Interviewer: A leucine sits amid the helical site of our target, a DUF721 domain-containing protein from Bacteroidota, with two helices of a 63-residue minibinder closing around it.

The target reads: MIRRNAQKLGDVLEELLRLQQLDGRLYEKRLIKCFPEVVGQALAAHVTQLFITKGVLHITVNAAVIRQEMQLMRSRLIEQLNKAIGREVIQDIRLH

The starting binder reads: SKAKEDIDEMKKYVEENASDEEKKVYNLYIDALERTKKLAKDDPELMEELQKIVESAKEKIMN

Folding the sequences together gives this model.
């Protein structure tokens, strides 16, 4: 079946959008992988769950003192994590 | 790898068959595919997903 040029370009644009979503997931995985190196092994040892949803990094911490310490440094963590990846992967951190 | 072969096929097809304006769009997409392949090389699950994207794009560009 012969396809029109406009339809072919539109189809490729749709594939580009799918590729951009995949790239986002790849950068999120890299951020999670580098997290212990950025925050330090001592703090990372207290993290029991770590995931990203809609640009928010969710951190579950098993000690209240450590959780409060991370709350105080939220803005620095966002900047350091994004800088380690080289792009703006997350916009916010939620502690639990 | 299959993804590399498909990407190389698309590059050749675009060079031989696309207008200058189409090349601008298609080559940007192909360059993005190559960058994503490098990022995903150590992640088999995401590489499999990339392979599906590449196969779909190959069909749409070359057919």
């Amino acid at each position: 079946m012969i396809r029109r040029n406009a339809q072919k370009l539109g189809d490729v644009l749709e594939e580009l959008l799918r590729l951009q979503q995949l790239d986002g997931r790849l950068y999120e995985k890299r951020l999670i992988k580098c997290f212990p190196e950025v925050v330090g092994q001592a703090l990372a040892a207290h993290v029991t769950q770590l995931f990203i949803t809609k640009g928010v990094l969710h951190i579950t911490v098993n000690a209240a003192v450590i959780r409060q310490e991370m709350q105080l440094m939220r803005s620095r963590l966002i900047e350091q994590l994004n800088k380690a990846i080289g792009r703006e992967v997350i916009q916010d951190i939620r502690l639990h | 790898s299959k993804a590399k072969e498909d990407i190389d096929e698309m590059k050749k097809y675009v060079e031989e068959n696309a207008s200058d304006e189409e090349k601008k769009v298609y080559n940007l997409y192909i360059d993005a595919l190559e960058r994503t392949k490098k990022l995903a090389k150590d992640d088999p699950e995401l590489m499999e997903e990339l392979q599906k994207i590449v196969e779909s794009a190959k069909e749409k560009i070359m057919n």

What is our evidence?

Designer: Every structure and binding verdict is computed, not measured. That leucine is target Leu22. Each step mutates the binder's best version so far, the parent.

Interviewer: Do Ala32Val and Ile61Val together damage the interface?

Designer: Yes, predicted binding suffers badly. In the parent, Ala32 on helix 2 grazes target Leu16 and Leu19, while Ile61 on helix 3 rests against target Val12 and makes a backbone hydrogen bond to Lys8. The variant has no reliable pose, and this step alone cannot apportion blame.

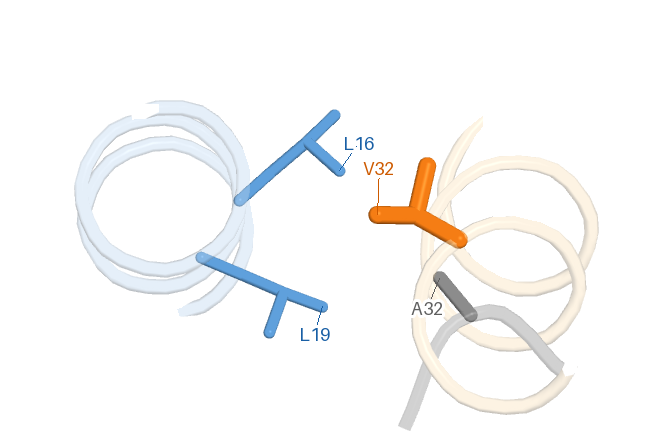
Ala32Val beside target Leu16 and Leu19, with the old side chain gray, the new one orange and target residues blue. Throughout, dashed lines are the polar contacts of just the one model drawn; a bond that most other predictions lack is treated as absent in the text.

Interviewer: Does Leu50Lys with Ile61Tyr favour binding or disfavour it?

Designer: The prediction disfavours it. These helix 3 positions cover target Leu22 and Val12 in the parent, and the variant's placement is uncertain. A charge beside leucine or a bulky ring beside valine could be responsible.

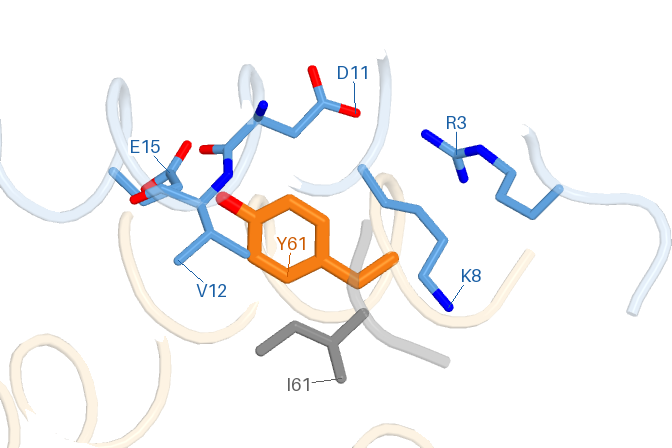
Ile61Tyr with target Lys8, Asp11, Val12 and Glu15.

Interviewer: Does Leu50Ala make the association less stable?

Designer: No, modelled stability is about the same, so the parent stays. Alanine hardly reaches target Leu22, and neighbouring contacts shift, suggesting that a full leucine is dispensable here.

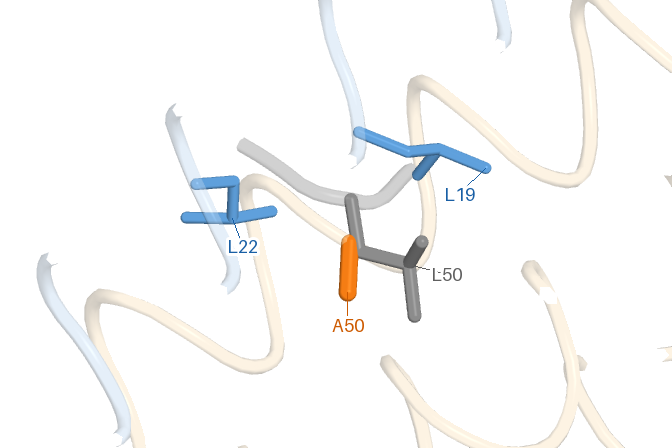
Leu50Ala with target Leu19 and Leu22.

Interviewer: Does Ala32Val alone hurt binding?

Designer: Yes, it severely hurts predicted binding, leaving no convincing pose. The space facing target Leu16 and Leu19 is probably too tight for a branched side chain. This mutation could by itself account for the first step's loss.

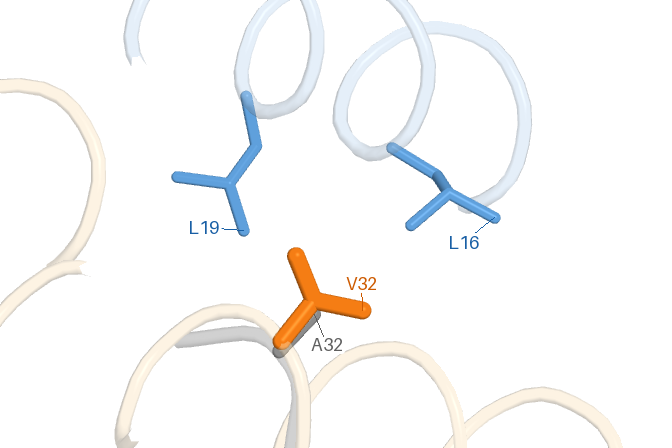
Ala32Val with target Leu16 and Leu19.

Interviewer: Does Ala40Leu with Asp43Gln outperform the parent?

Designer: No, computed performance is on par, and neither is kept. On helix 2, leucine adds target Leu22 to alanine's contact with Leu26. In the loop, glutamine trades aspartate's salt bridge to target Lys29 for contact with Leu26. A gain and a loss may cancel.

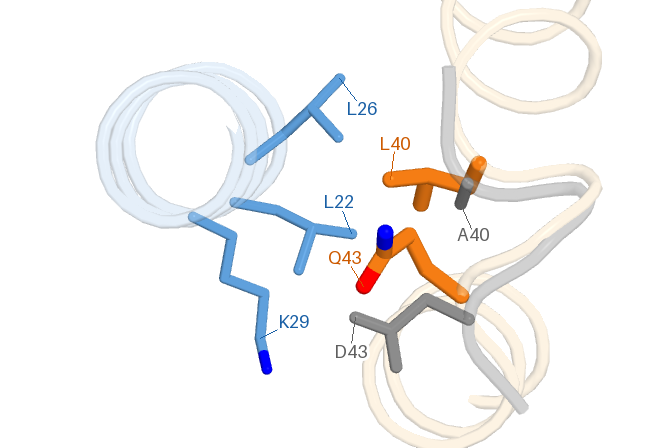
Ala40Leu and Asp43Gln with target Leu22, Leu26 and Lys29.

Interviewer: Does Ala40Met hurt or help?

Designer: It helps predicted binding and becomes the parent. Methionine spans target Leu22 and Leu26, although binder Thr36 and Leu46 give up some packing. Leucine reaches the same pair, so the advantage may lie in methionine's flexibility or in retaining binder Asp43.

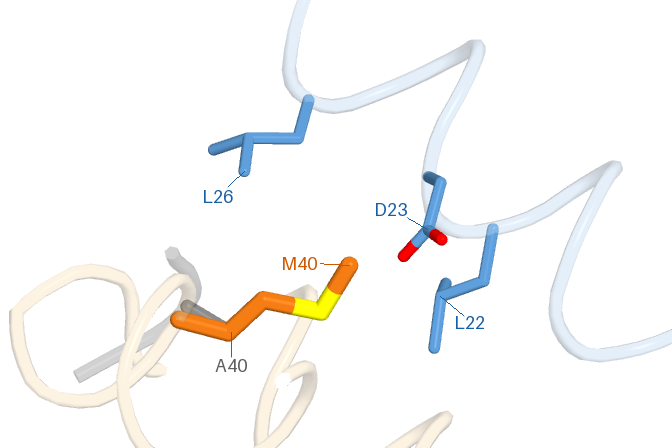
Ala40Met with target Leu22, Asp23 and Leu26.

Interviewer: Does Glu49Asn damage the interface?

Designer: Yes, binding is expected to suffer greatly. Glu49 on helix 3 lies against target Leu22, and in the starting design it pairs with target Arg25. Asparagine yields no dependable pose, perhaps because it lacks both the reach and the charge.

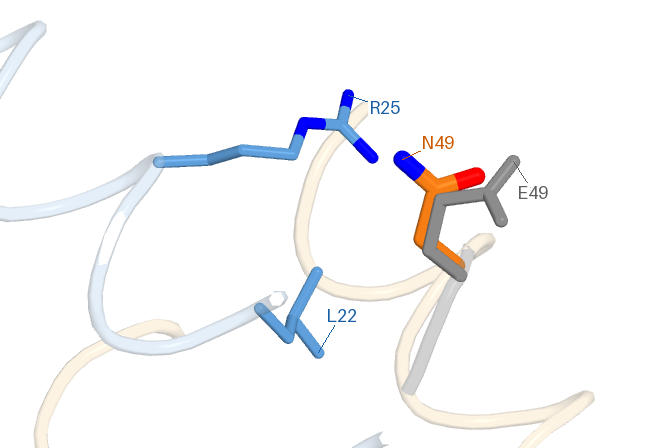
Glu49Asn laid onto the parent's pose, with target Leu22 and Arg25.

Interviewer: Is Tyr26Glu favourable or unfavourable?

Designer: Unfavourable, in the model. The helix 2 tyrosine leans on target Lys8 and Val12. Glutamate forms a salt bridge with that lysine but abandons the valine, and the new pairing apparently cannot repay putting a charge on a partly greasy patch.

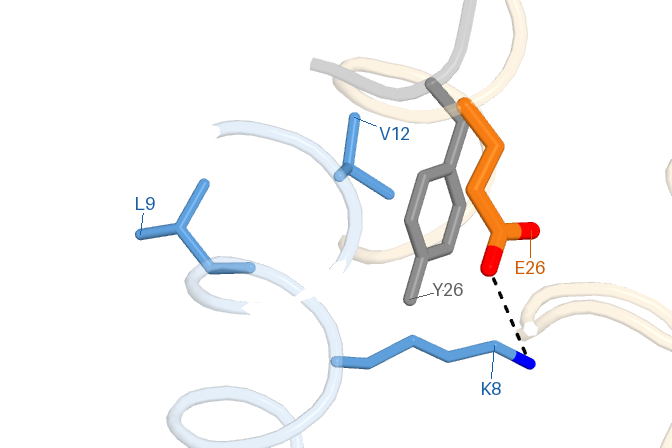
Tyr26Glu with target Lys8, Leu9 and Val12.

Interviewer: Does Leu46Asn destabilise the association?

Designer: Yes, the predicted association is far less stable. Leu46 on helix 3 nestles among target Arg25, Leu26 and Lys29, and with asparagine the binder cannot be placed reliably. Arginine and lysine have long hydrocarbon stems, so this niche probably prefers a nonpolar occupant despite its charges.

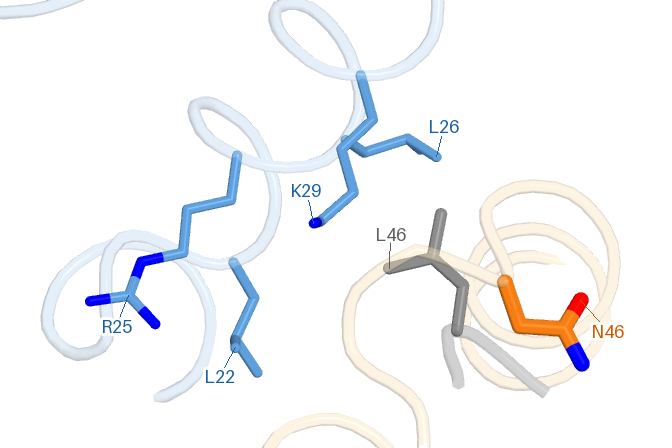
Leu46Asn with target Leu22, Arg25, Leu26 and Lys29.

Interviewer: Does Lys52Met hurt binding?

Designer: No, computed binding is essentially unchanged, and the parent stands. This helix 3 lysine has no lasting target contact, and methionine only brushes target Arg18. Binder Glu49 regains its salt bridge to target Arg25, without evident benefit.

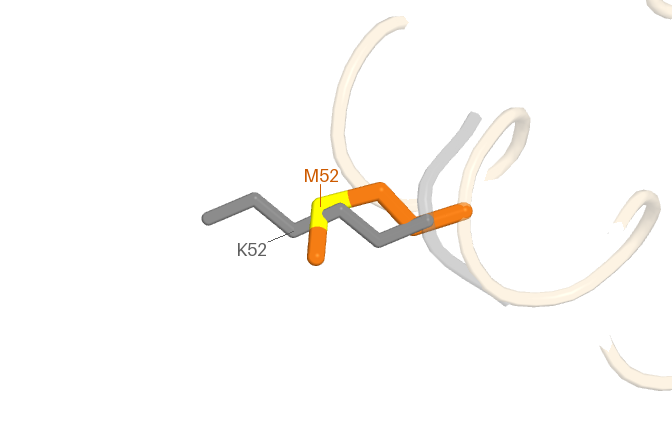
Lys52Met, with no target residue near enough to draw.

Interviewer: Is it fair to say Thr36Ser outperforms the parent?

Designer: Yes, it is predicted to, and it is carried forward. Both side chains, on helix 2, touch target Leu19 and hydrogen-bond to Asp23. Binder Met40 now also meets that aspartate, so dropping threonine's methyl may let this region settle closer.

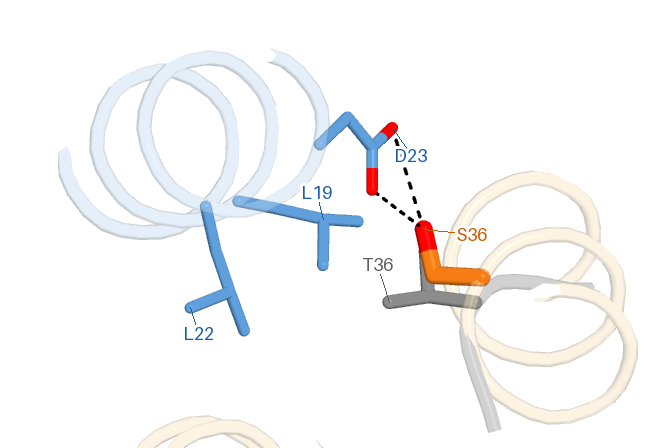
Thr36Ser with target Leu19, Leu22 and Asp23.

Interviewer: Would Glu45Tyr damage the interface?

Designer: Yes, modelled binding suffers heavily. In the current parent, Glu45 on helix 3 forms salt bridges with target Arg25 and Lys29. Tyrosine gives no trustworthy pose, plausibly because a neutral ring cannot balance those positive charges.

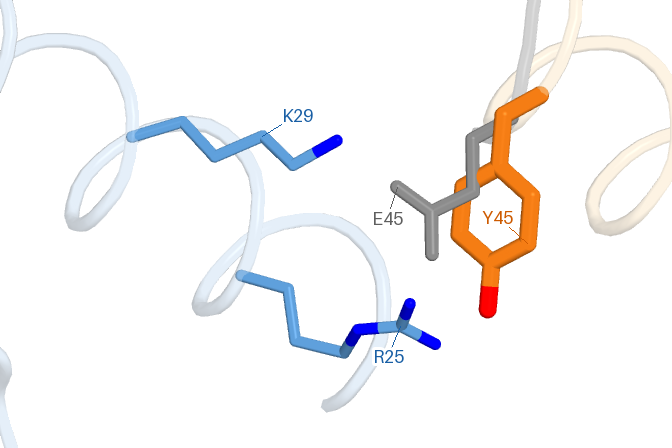
Glu45Tyr laid onto the parent's pose, with target Arg25 and Lys29.

Interviewer: Do Tyr29Val and Ala57Lys favour binding or disfavour it?

Designer: They strongly disfavour predicted binding, and no clear pose emerges. Tyr29 on helix 2 covers target Val12, Glu15 and Leu16, while Ala57 on helix 3 skims that glutamate. Valine may leave a hollow, or lysine may crowd the interface, but the effects are not separated.

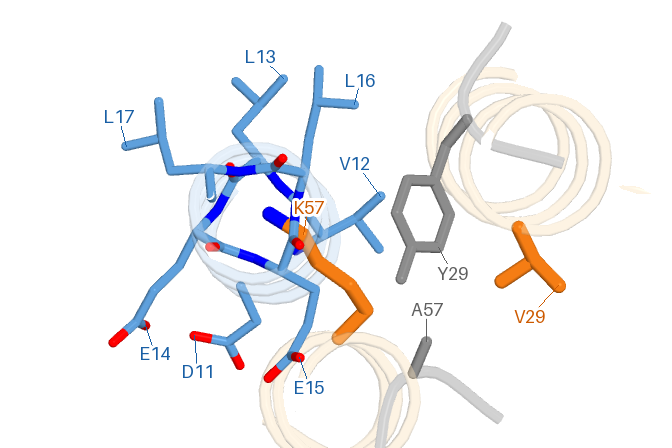
Tyr29Val and Ala57Lys laid onto the parent's pose, with target Val12, Glu15, Leu16 and their neighbours.

Interviewer: Do Glu45Lys and Glu49Ile make the association less stable?

Designer: Yes, far less stable by computation, with the placement unresolved. The parent's glutamates engage target Arg25, Lys29 and Leu22. Lysine at 45 would face like charges, so repulsion is plausible, though isoleucine may contribute too.

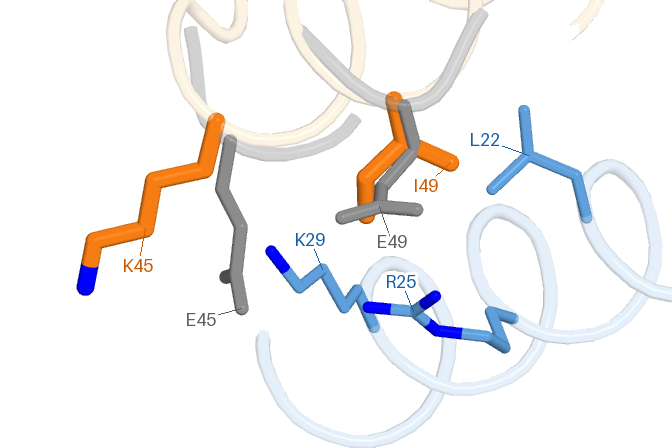
Glu45Lys and Glu49Ile laid onto the parent's pose, with target Leu22, Arg25 and Lys29.

Interviewer: Does Glu22Gln hurt?

Designer: No, predicted binding holds, though the mutation is not adopted. Either side chain on binder helix 2 touches and hydrogen-bonds to target Asn5, so the charge seems unnecessary for this neutral partner.

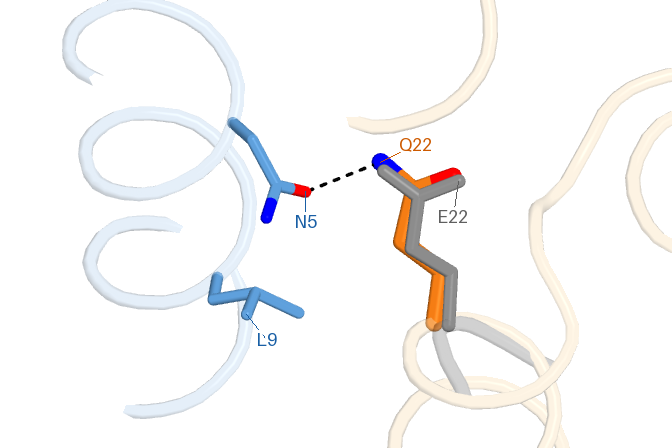
Glu22Gln with target Asn5 and Leu9.

Interviewer: Does Leu33Phe with Ser36Asp outperform the parent?

Designer: No, it falls far short in the prediction and lacks a credible pose. Both helix 2 positions meet target Leu19 in the parent, and the serine hydrogen-bonds to target Asp23. Aspartate could repel that acid, or phenylalanine could be too bulky.

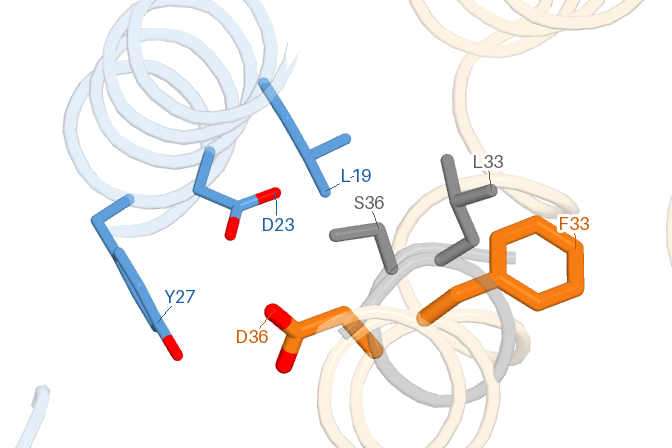
Leu33Phe and Ser36Asp laid onto the parent's pose, with target Leu19, Asp23 and Tyr27.

Interviewer: Does Tyr26Ile hurt or help?

Designer: Neither, in the model, so tyrosine stays. Its ring covers target Leu9 and Val12, whereas isoleucine just grazes the valine. New links elsewhere may compensate: binder Ser56 hydrogen-bonds to target Arg18, and binder Lys60 pairs with target Glu14.

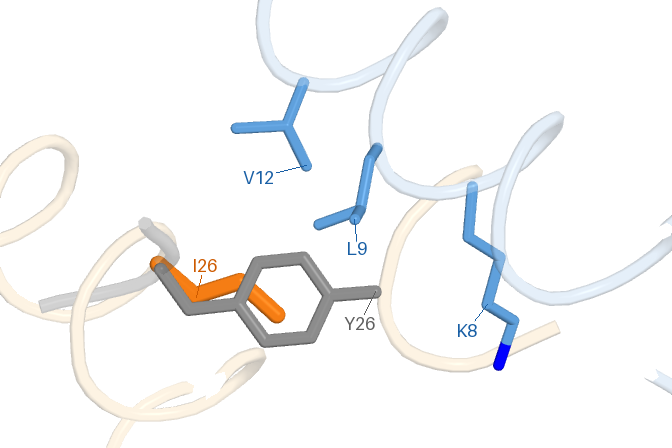
Tyr26Ile with target Lys8, Leu9 and Val12.

Interviewer: Do Tyr29Phe and Ala32Ser damage the interface?

Designer: No, they are expected to benefit binding, and both enter the parent. Phenylalanine keeps the ring's contacts with target Val12, Glu15 and Leu16. Serine, like alanine, lightly touches target Leu16 and Leu19, and binder Ile53 gains contact with the latter. These small shifts do not clearly explain the gain, and neither mutation can take sole credit.

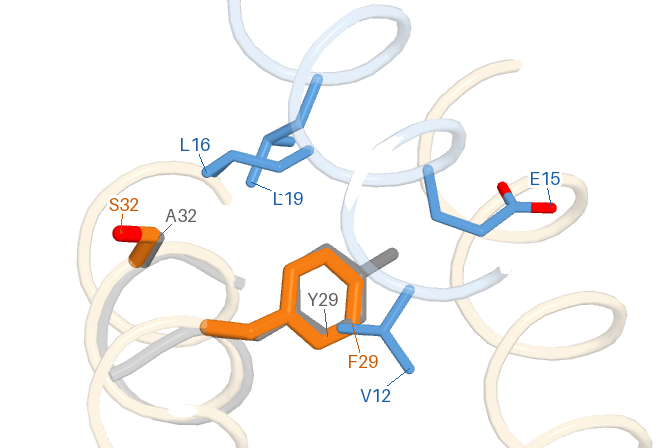
Tyr29Phe and Ala32Ser with target Val12, Glu15, Leu16 and Leu19.

Interviewer: Does Leu39Lys favour binding or disfavour it?

Designer: It sharply disfavours modelled binding. Leu39 on helix 2 rests on target Leu26 and makes a backbone hydrogen bond to Arg30. With lysine the binder sits differently, making a backbone hydrogen bond to target Arg87 instead. The nonpolar contact probably helps hold the original arrangement.

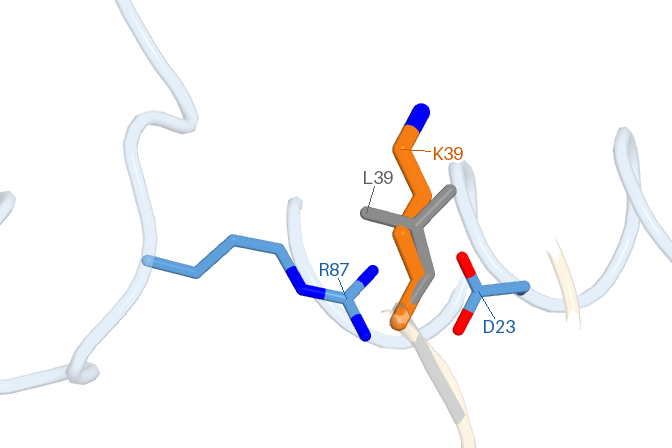
Leu39Lys, with the old binder laid onto the new pose, near target Asp23 and Arg87.

Interviewer: Which design comes out best?

Designer: The one carrying Tyr29Phe, Ala32Ser, Thr36Ser and Ala40Met. Its predicted binding is far better than the start's, and its interface is modelled with confidence.

It reads: SKAKEDIDEMKKYVEENASDEEKKVYNLFIDSLERSKKLMKDDPELMEELQKIVESAKEKIMN

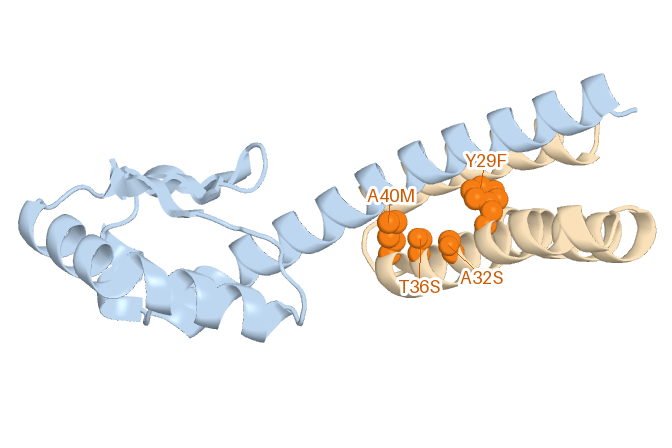
The final complex, with the target pale blue, the binder pale orange and side chains that differ from the start as orange spheres.

Interviewer: What does this target want from a binder?

Designer: The predictions favour nonpolar cover along its helical face: Phe29 over target Val12 and Leu16, Leu33 and Ile53 at target Leu19, and Leu39, Met40 and Leu46 around target Leu26, with the last two also reaching Leu22. They favour a small residue at binder position 32, a small hydrogen-bonding one at 36 facing target Asp23, and glutamates at 45 and 49, near target Arg25 and Lys29. Binder positions 22, 50 and 52 tolerate some change, and 26 accepts isoleucine better than glutamate.

They argue against valine at 32, lysine at 39, asparagine at 46 or 49, and giving up the acid at 45.